Engineer: The target is a YlxR domain-containing protein from Nitratifractor, possibly just one domain of it: MPVKKYPIRMCIACRNREPQHTLIRIQFESGQVMPYRGFGRSSYICRSCSQDSKRIKQLSKRFRIQEDVLVKLLKECTTDG

The starting antibody Fv, with VH and VL each numbered sequentially, is: VH: DVQLKQSGPGLVQPSQSLSITCTVSGFSLTDSSVHWVRQSPGKGLEWLGVIFSTGLKWYNAAFISRLTISKDNSKSQVFFKMNSLQANDTGIYYCGRVDLEVKRSYWGQGTSVTVSS VL: DIQMTQTTSSLSASLGDRVTISCRASQDIDGYLNWYQQKPDGTVKLLIYYHSELASGVPSRFSGSGSGTDYSLTISNLEQEDIATYFCQQTDGYPRTFGGGTKLEIK

This is the structural model for those sequences.
């Protein structure tokens, strides 16, 4: 079986690099964090950071969004069809 | 078990409104999005819109003037309303979601809609 | 909007065959492409996500490949249960868009 190659992206929280499909894709529009819409700059958060309470606290301050709202947003980005 | 069950009328007169309720179980609308898709002979599969956990909604631009998606989290219900139906709106309308943690898609059973004269 | 094209609308093959279904996007979609199977009874199942990742419970005879604008689904060792219509869908942006579908029949 040939080895699959995927683009590598960096998590903006921990700066670790992972295959793109393992990362949560988001964007900022008018200062608000939201799911990626399909144009403009995207940012990536790894699933580990999305489940780490310390990282969530840091990200919530950085994004100016409540922790519980951020956790829900990141979870739904993994269930977005 | 995740389920999406759809209800609503199947026969609609021209210029009337279509209302479909998608009742979900096995997951929470407070941390999941629900998408709407239709399938028609003339246009195949078309994505119509999405409602996110936060209540944010994105619509296909072709439908935005006549489509409203809303929800009631406590009742686990998502509401689809489309106005001014015409014959080319005939098709099967689905609510659905993809869960990439479980690596599965979940679709409602579909609501067959016929727009007759 | 990102246009998705499946140029083959139907295809007929024999049991045991290898078939390949193509899907092209109007712009680079960065691998964000799903494949769905719709059985004759209308039920829809995710087969492949992110162009090549196998969904849960999907037999390994299904595989996906591609990059940029060009993607394909391959079914090896075709079985009777594979009679279905296959759709690609881009998930790179909104609105989500689907290919026109490829109906697979077994002769």

Analyst: All structures and effects here are computed, by predicting each complex and comparing the interfaces, and none is measured.

Engineer: What happens with VH serine 32 to histidine, VH phenylalanine 52 to tryptophan and VL aspartate 92 to asparagine?

Analyst: Predicted affinity is higher, making this the current lead. In CDR-H2, Trp52 lies against target Pro35 and Glu76, as phenylalanine does, while His32 in CDR-H1 only grazes the target. In CDR-L3, Asn92 replaces a salt bridge to target Arg25 with hydrogen bonds. VH Asp31 loses its salt bridge to target Lys75. The larger ring may fill space better, but no swap can be credited alone.

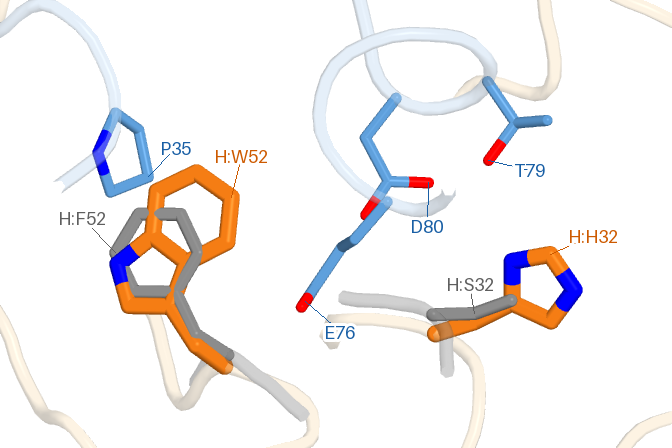
VH phenylalanine 52 to tryptophan and serine 32 to histidine near target Pro35, Glu76, Thr79 and Asp80, with old side chains gray, new ones orange and target residues blue. Throughout, dashed lines are the polar contacts of just the one model drawn; the text goes by what most predictions agree on, which may be fewer bonds.

Engineer: What about VH threonine 30 to glutamate, VH serine 53 to lysine and VL aspartate 30 to glutamine?

Analyst: This is much less likely to bind, by the model, and no reliable complex emerges. In the current lead, both position 30 residues are peripheral, but VH Ser53 hydrogen-bonds to target Glu76. Lysine may be too long there, despite its complementary charge.

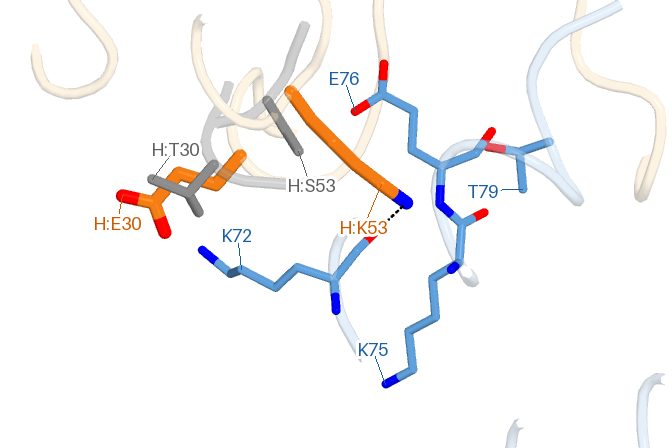
VH serine 53 to lysine and threonine 30 to glutamate near target Lys72, Lys75, Glu76 and Thr79.

Engineer: And in VL, tyrosine 32 to arginine, tyrosine 50 to lysine and arginine 96 to valine?

Analyst: Predicted binding is sharply reduced, with no dependable placement. In the current lead, Tyr32 of CDR-L1 rests on target Gln20 and Arg25, Tyr50 of CDR-L2 covers target Tyr6 and His21, and Arg96 hydrogen-bonds to target Gly81. Trading two rings for positive charges probably suits this basic region poorly.

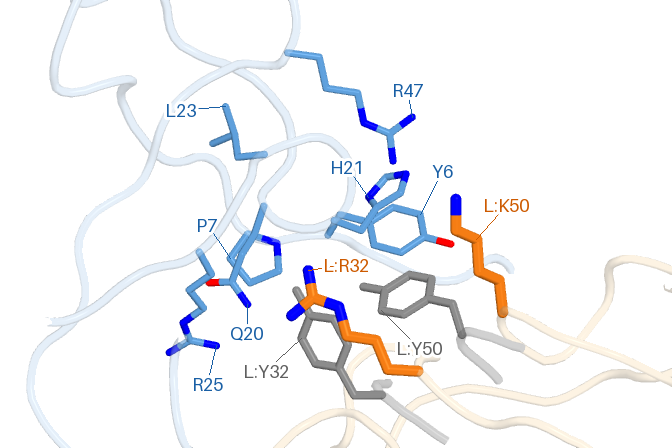
VL tyrosine 32 to arginine and tyrosine 50 to lysine near target Tyr6, Gln20, His21 and Arg25.

Engineer: What does VL serine 52 to aspartate do alone?

Analyst: It is expected to enhance affinity, and it joins the current lead. Serine merely brushes target Lys4, whereas aspartate forms a salt bridge with it. That charge pair plausibly explains the gain, even though VL Arg96 loses its hydrogen bond to target Gly81.

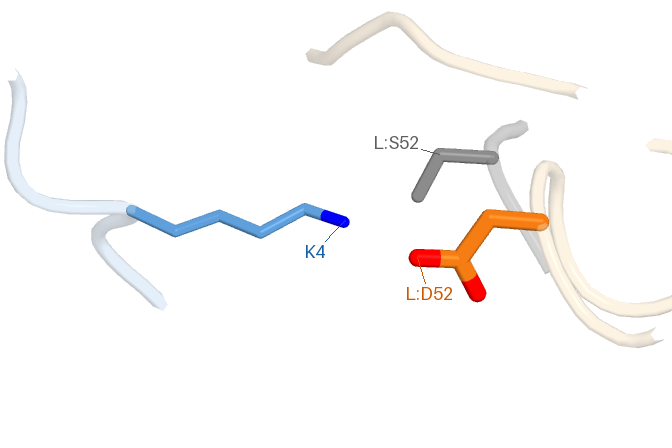
VL serine 52 to aspartate beside target Lys4.

Engineer: How about VH tryptophan 52 to phenylalanine, VL histidine 51 to phenylalanine and VL asparagine 92 to aspartate?

Analyst: The predicted effect is negative. VL Phe51 leans more firmly on target Tyr6, and VL Asp92 restores the salt bridge to target Arg25. But VH Phe52 misses target Asp80, which the tryptophan reaches in the current lead, and VH His35 and Leu100 also let go of it. A looser hold on the target's tail may outweigh the gains.

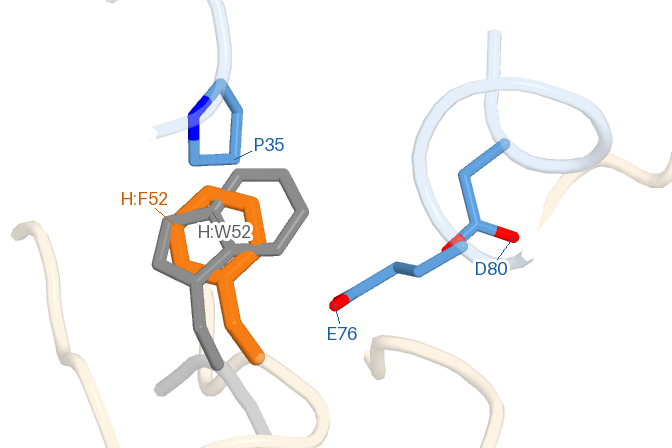
VH tryptophan 52 to phenylalanine near target Pro35, Glu76 and Asp80.

Engineer: What if the only swap is VL tyrosine 50 to leucine?

Analyst: Predicted affinity is far lower. Tyrosine lies against target Tyr6 and His21 and hydrogen-bonds to the latter, while leucine makes only a backbone hydrogen bond to Tyr6. The neighboring salt bridge to target Lys4 also disappears. This patch seems to need a flat ring, perhaps with its hydroxyl, beyond simple hydrophobicity.

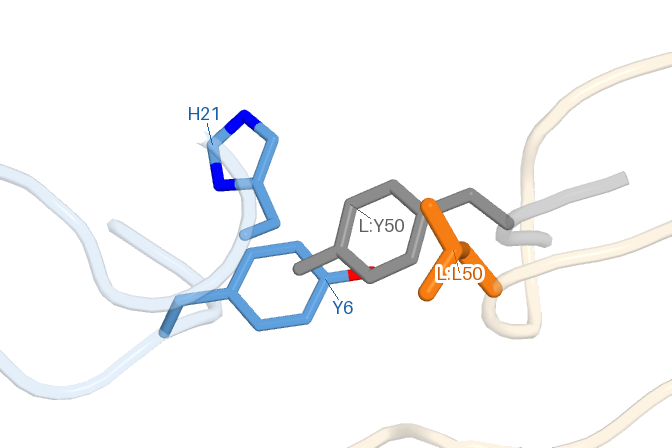
VL tyrosine 50 to leucine beside target Tyr6 and His21.

Engineer: Take VH aspartate 99 to lysine, VH leucine 100 to aspartate and VL tyrosine 32 to aspartate.

Analyst: The model finds binding much less likely and cannot settle on a complex. VH Asp99 and VL Tyr32 make only light contact in the current lead. VH Leu100, in CDR-H3, nestles against target Thr79, Asp80 and Gly81, with a backbone hydrogen bond to Thr79. An acid there could be repelled by Asp80, though the other swaps may contribute.

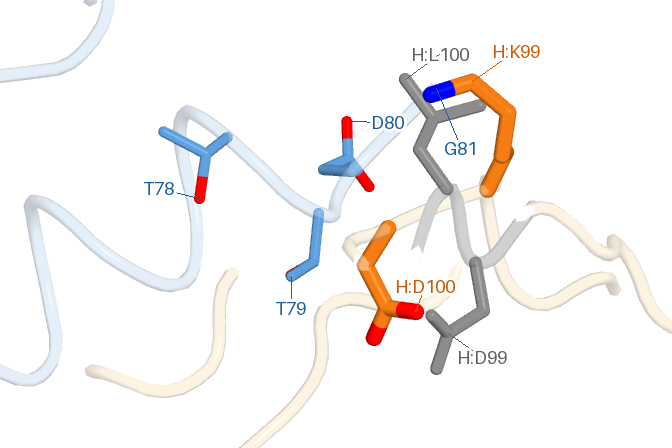
VH leucine 100 to aspartate and aspartate 99 to lysine, laid onto the earlier design's pose, near target Thr78 to Gly81.

Engineer: And VH leucine 100 to glutamate by itself?

Analyst: The predicted effect is strongly negative, again without a trustworthy structure. So this position matters on its own. Glutamate presumably gives up leucine's nonpolar fit against the target's tail and brings a negative charge near its Asp80.

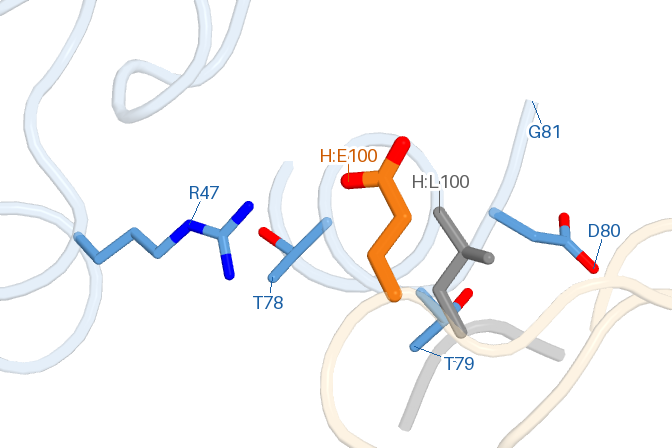
VH leucine 100 to glutamate near target Arg47 and Thr78 to Gly81.

Engineer: What comes of VH leucine 56 to phenylalanine, VL glycine 31 to tyrosine and VL glutamate 53 to phenylalanine?

Analyst: Predicted binding is improved, and all three enter the current lead. The old residues have little or no steady contact. Now VH Phe56 sits on target Pro35, VL Tyr31 on target Pro7, and VL Phe53 on target Tyr6 and His21. VL Asp30 also gains a salt bridge to target Arg9. Aromatic faces pack well on prolines and other rings, which may explain the combined gain.

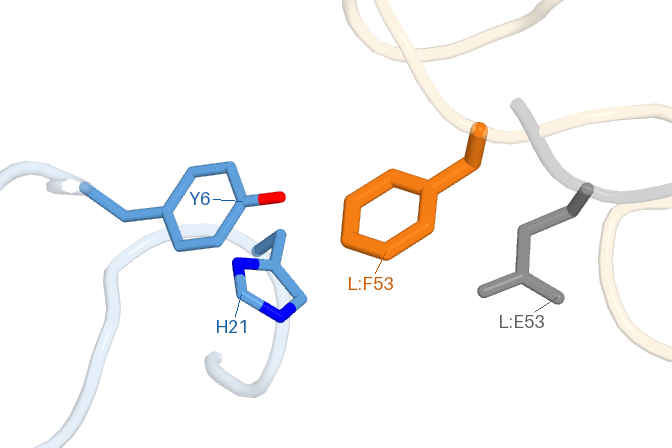
VL glutamate 53 to phenylalanine beside target Tyr6 and His21.

Engineer: Consider VH tryptophan 52 to phenylalanine, VH tryptophan 58 to phenylalanine and VL asparagine 92 to aspartate.

Analyst: These are expected to reduce affinity. VH Phe52 loses target Cys77 and Asp80, and VH Phe58 keeps target Arg37 but loses Pro35. VL Asp92 again bridges to target Arg25. Both designs that undo VH Trp52 and VL Asn92 fall back, suggesting that at least one of the pair helps.

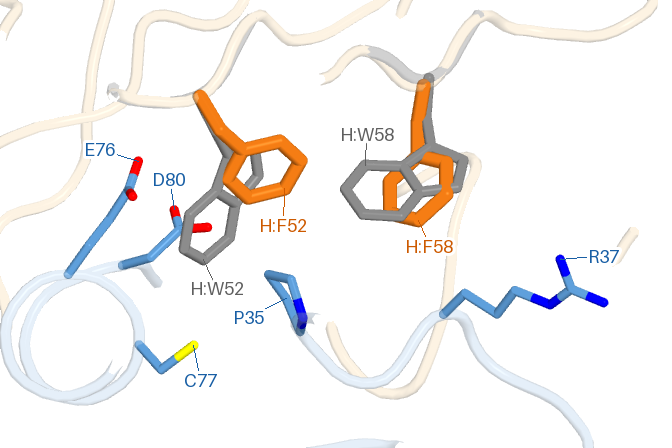
VH tryptophan 52 and tryptophan 58 to phenylalanine near target Pro35, Arg37, Glu76, Cys77 and Asp80.

Engineer: In VL, what about tyrosine 31 to glutamine, tyrosine 32 to arginine and threonine 91 to aspartate?

Analyst: Predicted affinity drops a long way. Gln31 only skims target Pro7. Arg32 still reaches target Gln20 and Arg25, but puts like charges close together. Asp91 moves against target Gly81, while VH Val98 loses its backbone hydrogen bond there. Repulsion and lost ring packing are both plausible causes.

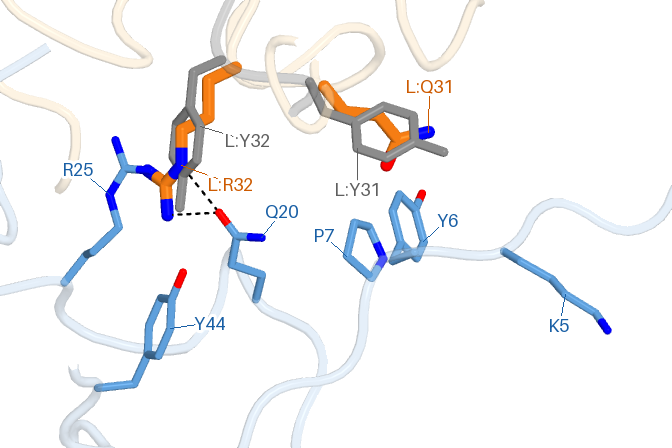
VL tyrosine 32 to arginine and tyrosine 31 to glutamine near target Pro7, Gln20 and Arg25.

Engineer: Staying in VL, aspartate 30 to tyrosine, tyrosine 32 to valine and phenylalanine 53 to serine?

Analyst: Binding is much less likely, by the model. Tyr30 gives up the salt bridge to target Arg9 and takes over target Pro7 from Tyr31. Val32 and Ser53 make no lasting contact, probably being too short to reach the surfaces the rings cover.

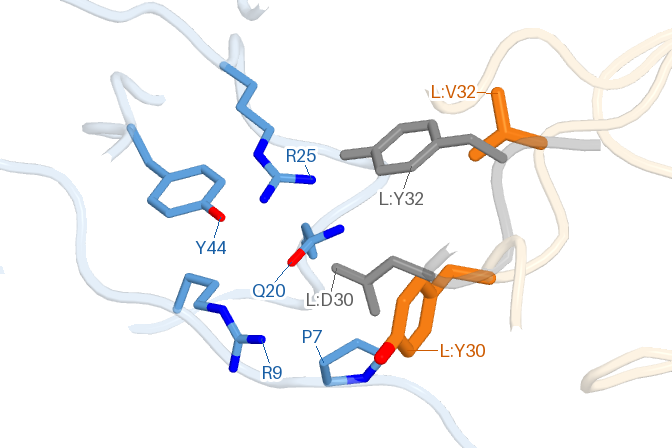
VL aspartate 30 to tyrosine and tyrosine 32 to valine near target Pro7, Arg9, Gln20 and Arg25.

Engineer: How does VL fare with tyrosine 50 to glycine, aspartate 52 to asparagine and tyrosine 94 to serine?

Analyst: Predicted binding is greatly reduced. Gly50 and Asn52 lose hold of the target, including the ring contact with its His21 and the salt bridge to its Lys4. In CDR-L3, Ser94 touches target Gly38, in place of tyrosine's packing and backbone hydrogen bond with target Arg37. Any of these losses could contribute.

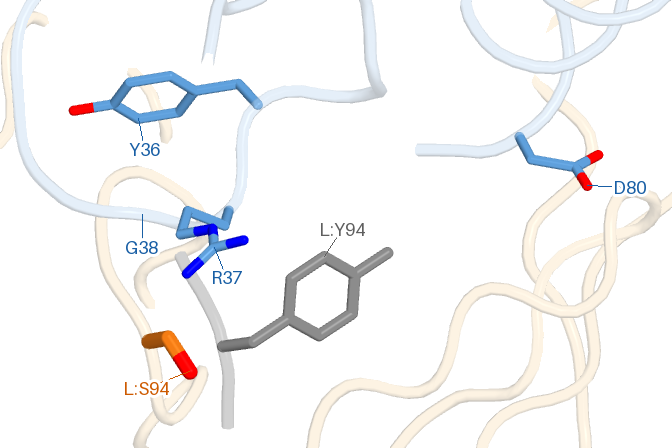
VL tyrosine 94 to serine near target Tyr36, Arg37, Gly38 and Asp80.

Engineer: In VH, what about aspartate 31 to lysine, threonine 54 to valine, tryptophan 58 to phenylalanine and valine 102 to threonine?

Analyst: The predicted effect is positive, and this becomes the current lead. Thr54 just grazes target Glu76, whereas Val54 settles against Lys72 and Leu73 on the target's helix. Phe58 keeps both target Pro35 and Arg37 this time, so tryptophan seems dispensable there. Lys31 stays peripheral, and Thr102 has no steady contact. The new nonpolar packing is a likely contributor, but it is not tested alone.

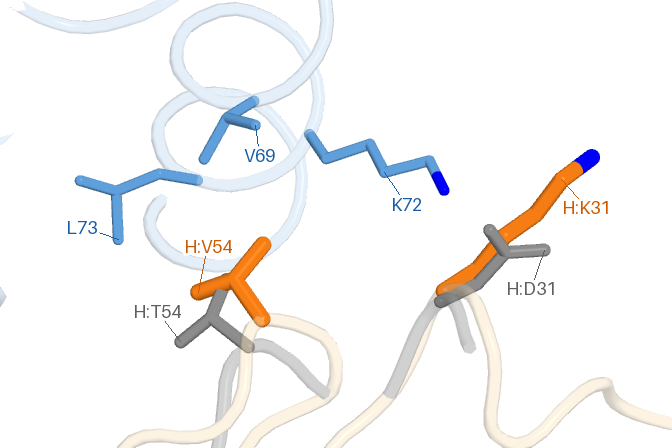
VH threonine 54 to valine and aspartate 31 to lysine near target Val69, Lys72 and Leu73.

Engineer: And VH serine 53 to alanine, VH leucine 100 to proline and VL tyrosine 32 to aspartate?

Analyst: Predicted affinity is much lower. VH Ala53 keeps its backbone hydrogen bond to target Glu76 but loses the side-chain one. VH Pro100 touches only target Thr79 and loses the backbone hydrogen bond to it, perhaps because proline has no amide hydrogen. VL Asp32 forms no steady contact, even with target Arg25.

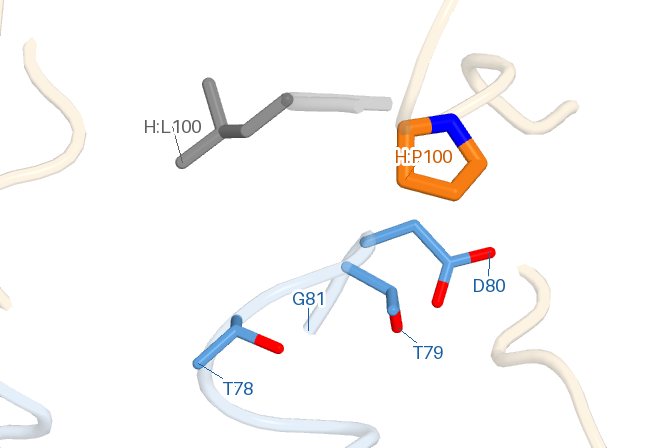
VH leucine 100 to proline near target Thr78 to Gly81.

Engineer: Which design comes out best overall?

Analyst: The one that adds VH Lys31, Val54, Phe58 and Thr102 to the earlier gains. Its predicted affinity is far higher than the start's, and its modelled interface is confident: VH: DVQLKQSGPGLVQPSQSLSITCTVSGFSLTKHSVHWVRQSPGKGLEWLGVIWSVGFKFYNAAFISRLTISKDNSKSQVFFKMNSLQANDTGIYYCGRVDLETKRSYWGQGTSVTVSS VL: DIQMTQTTSSLSASLGDRVTISCRASQDIDYYLNWYQQKPDGTVKLLIYYHDFLASGVPSRFSGSGSGTDYSLTISNLEQEDIATYFCQQTNGYPRTFGGGTKLEIK

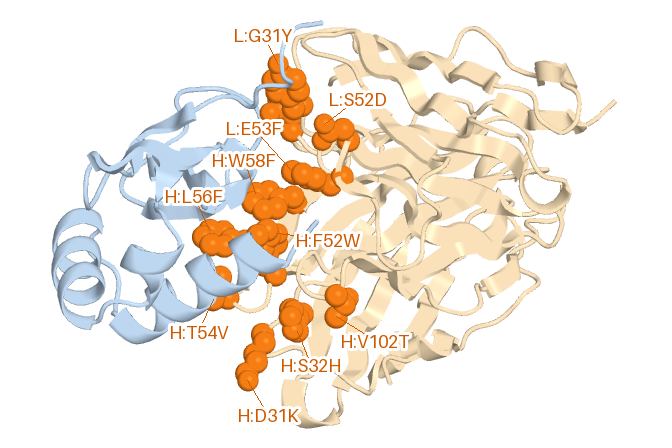
The whole final complex, with the target pale blue, the binder pale orange and side chains that differ from the start as orange spheres.

Engineer: So what does this target want from a binder?

Analyst: The predictions favor rings on the target's Tyr6, Pro7, Gln20 and His21 patch, from VL Tyr31, Tyr32, Tyr50 and Phe53, flanked by VL Asp52 and Asp30 pairing with target Lys4 and Arg9. Around target Pro35, Arg37 and the nearby helix, they favor aromatics at VH 52, 56 and 58 and VL 94, a small nonpolar side chain at VH 54, and VH Ser53 bonding to target Glu76. The target's tail is held by nonpolar VH Leu100, CDR-H3 backbone hydrogen bonds, and VH His35 and VL Arg96 at its Asp80.

They disfavor acids at VH 100, smaller or charged replacements for VL Tyr32 and Tyr50, and trading VH Trp52 and VL Asn92 back together, even for a salt bridge. Only VL Asp52, VL Tyr50 and VH Leu100 are tested by single swaps, so the other preferences are less certain.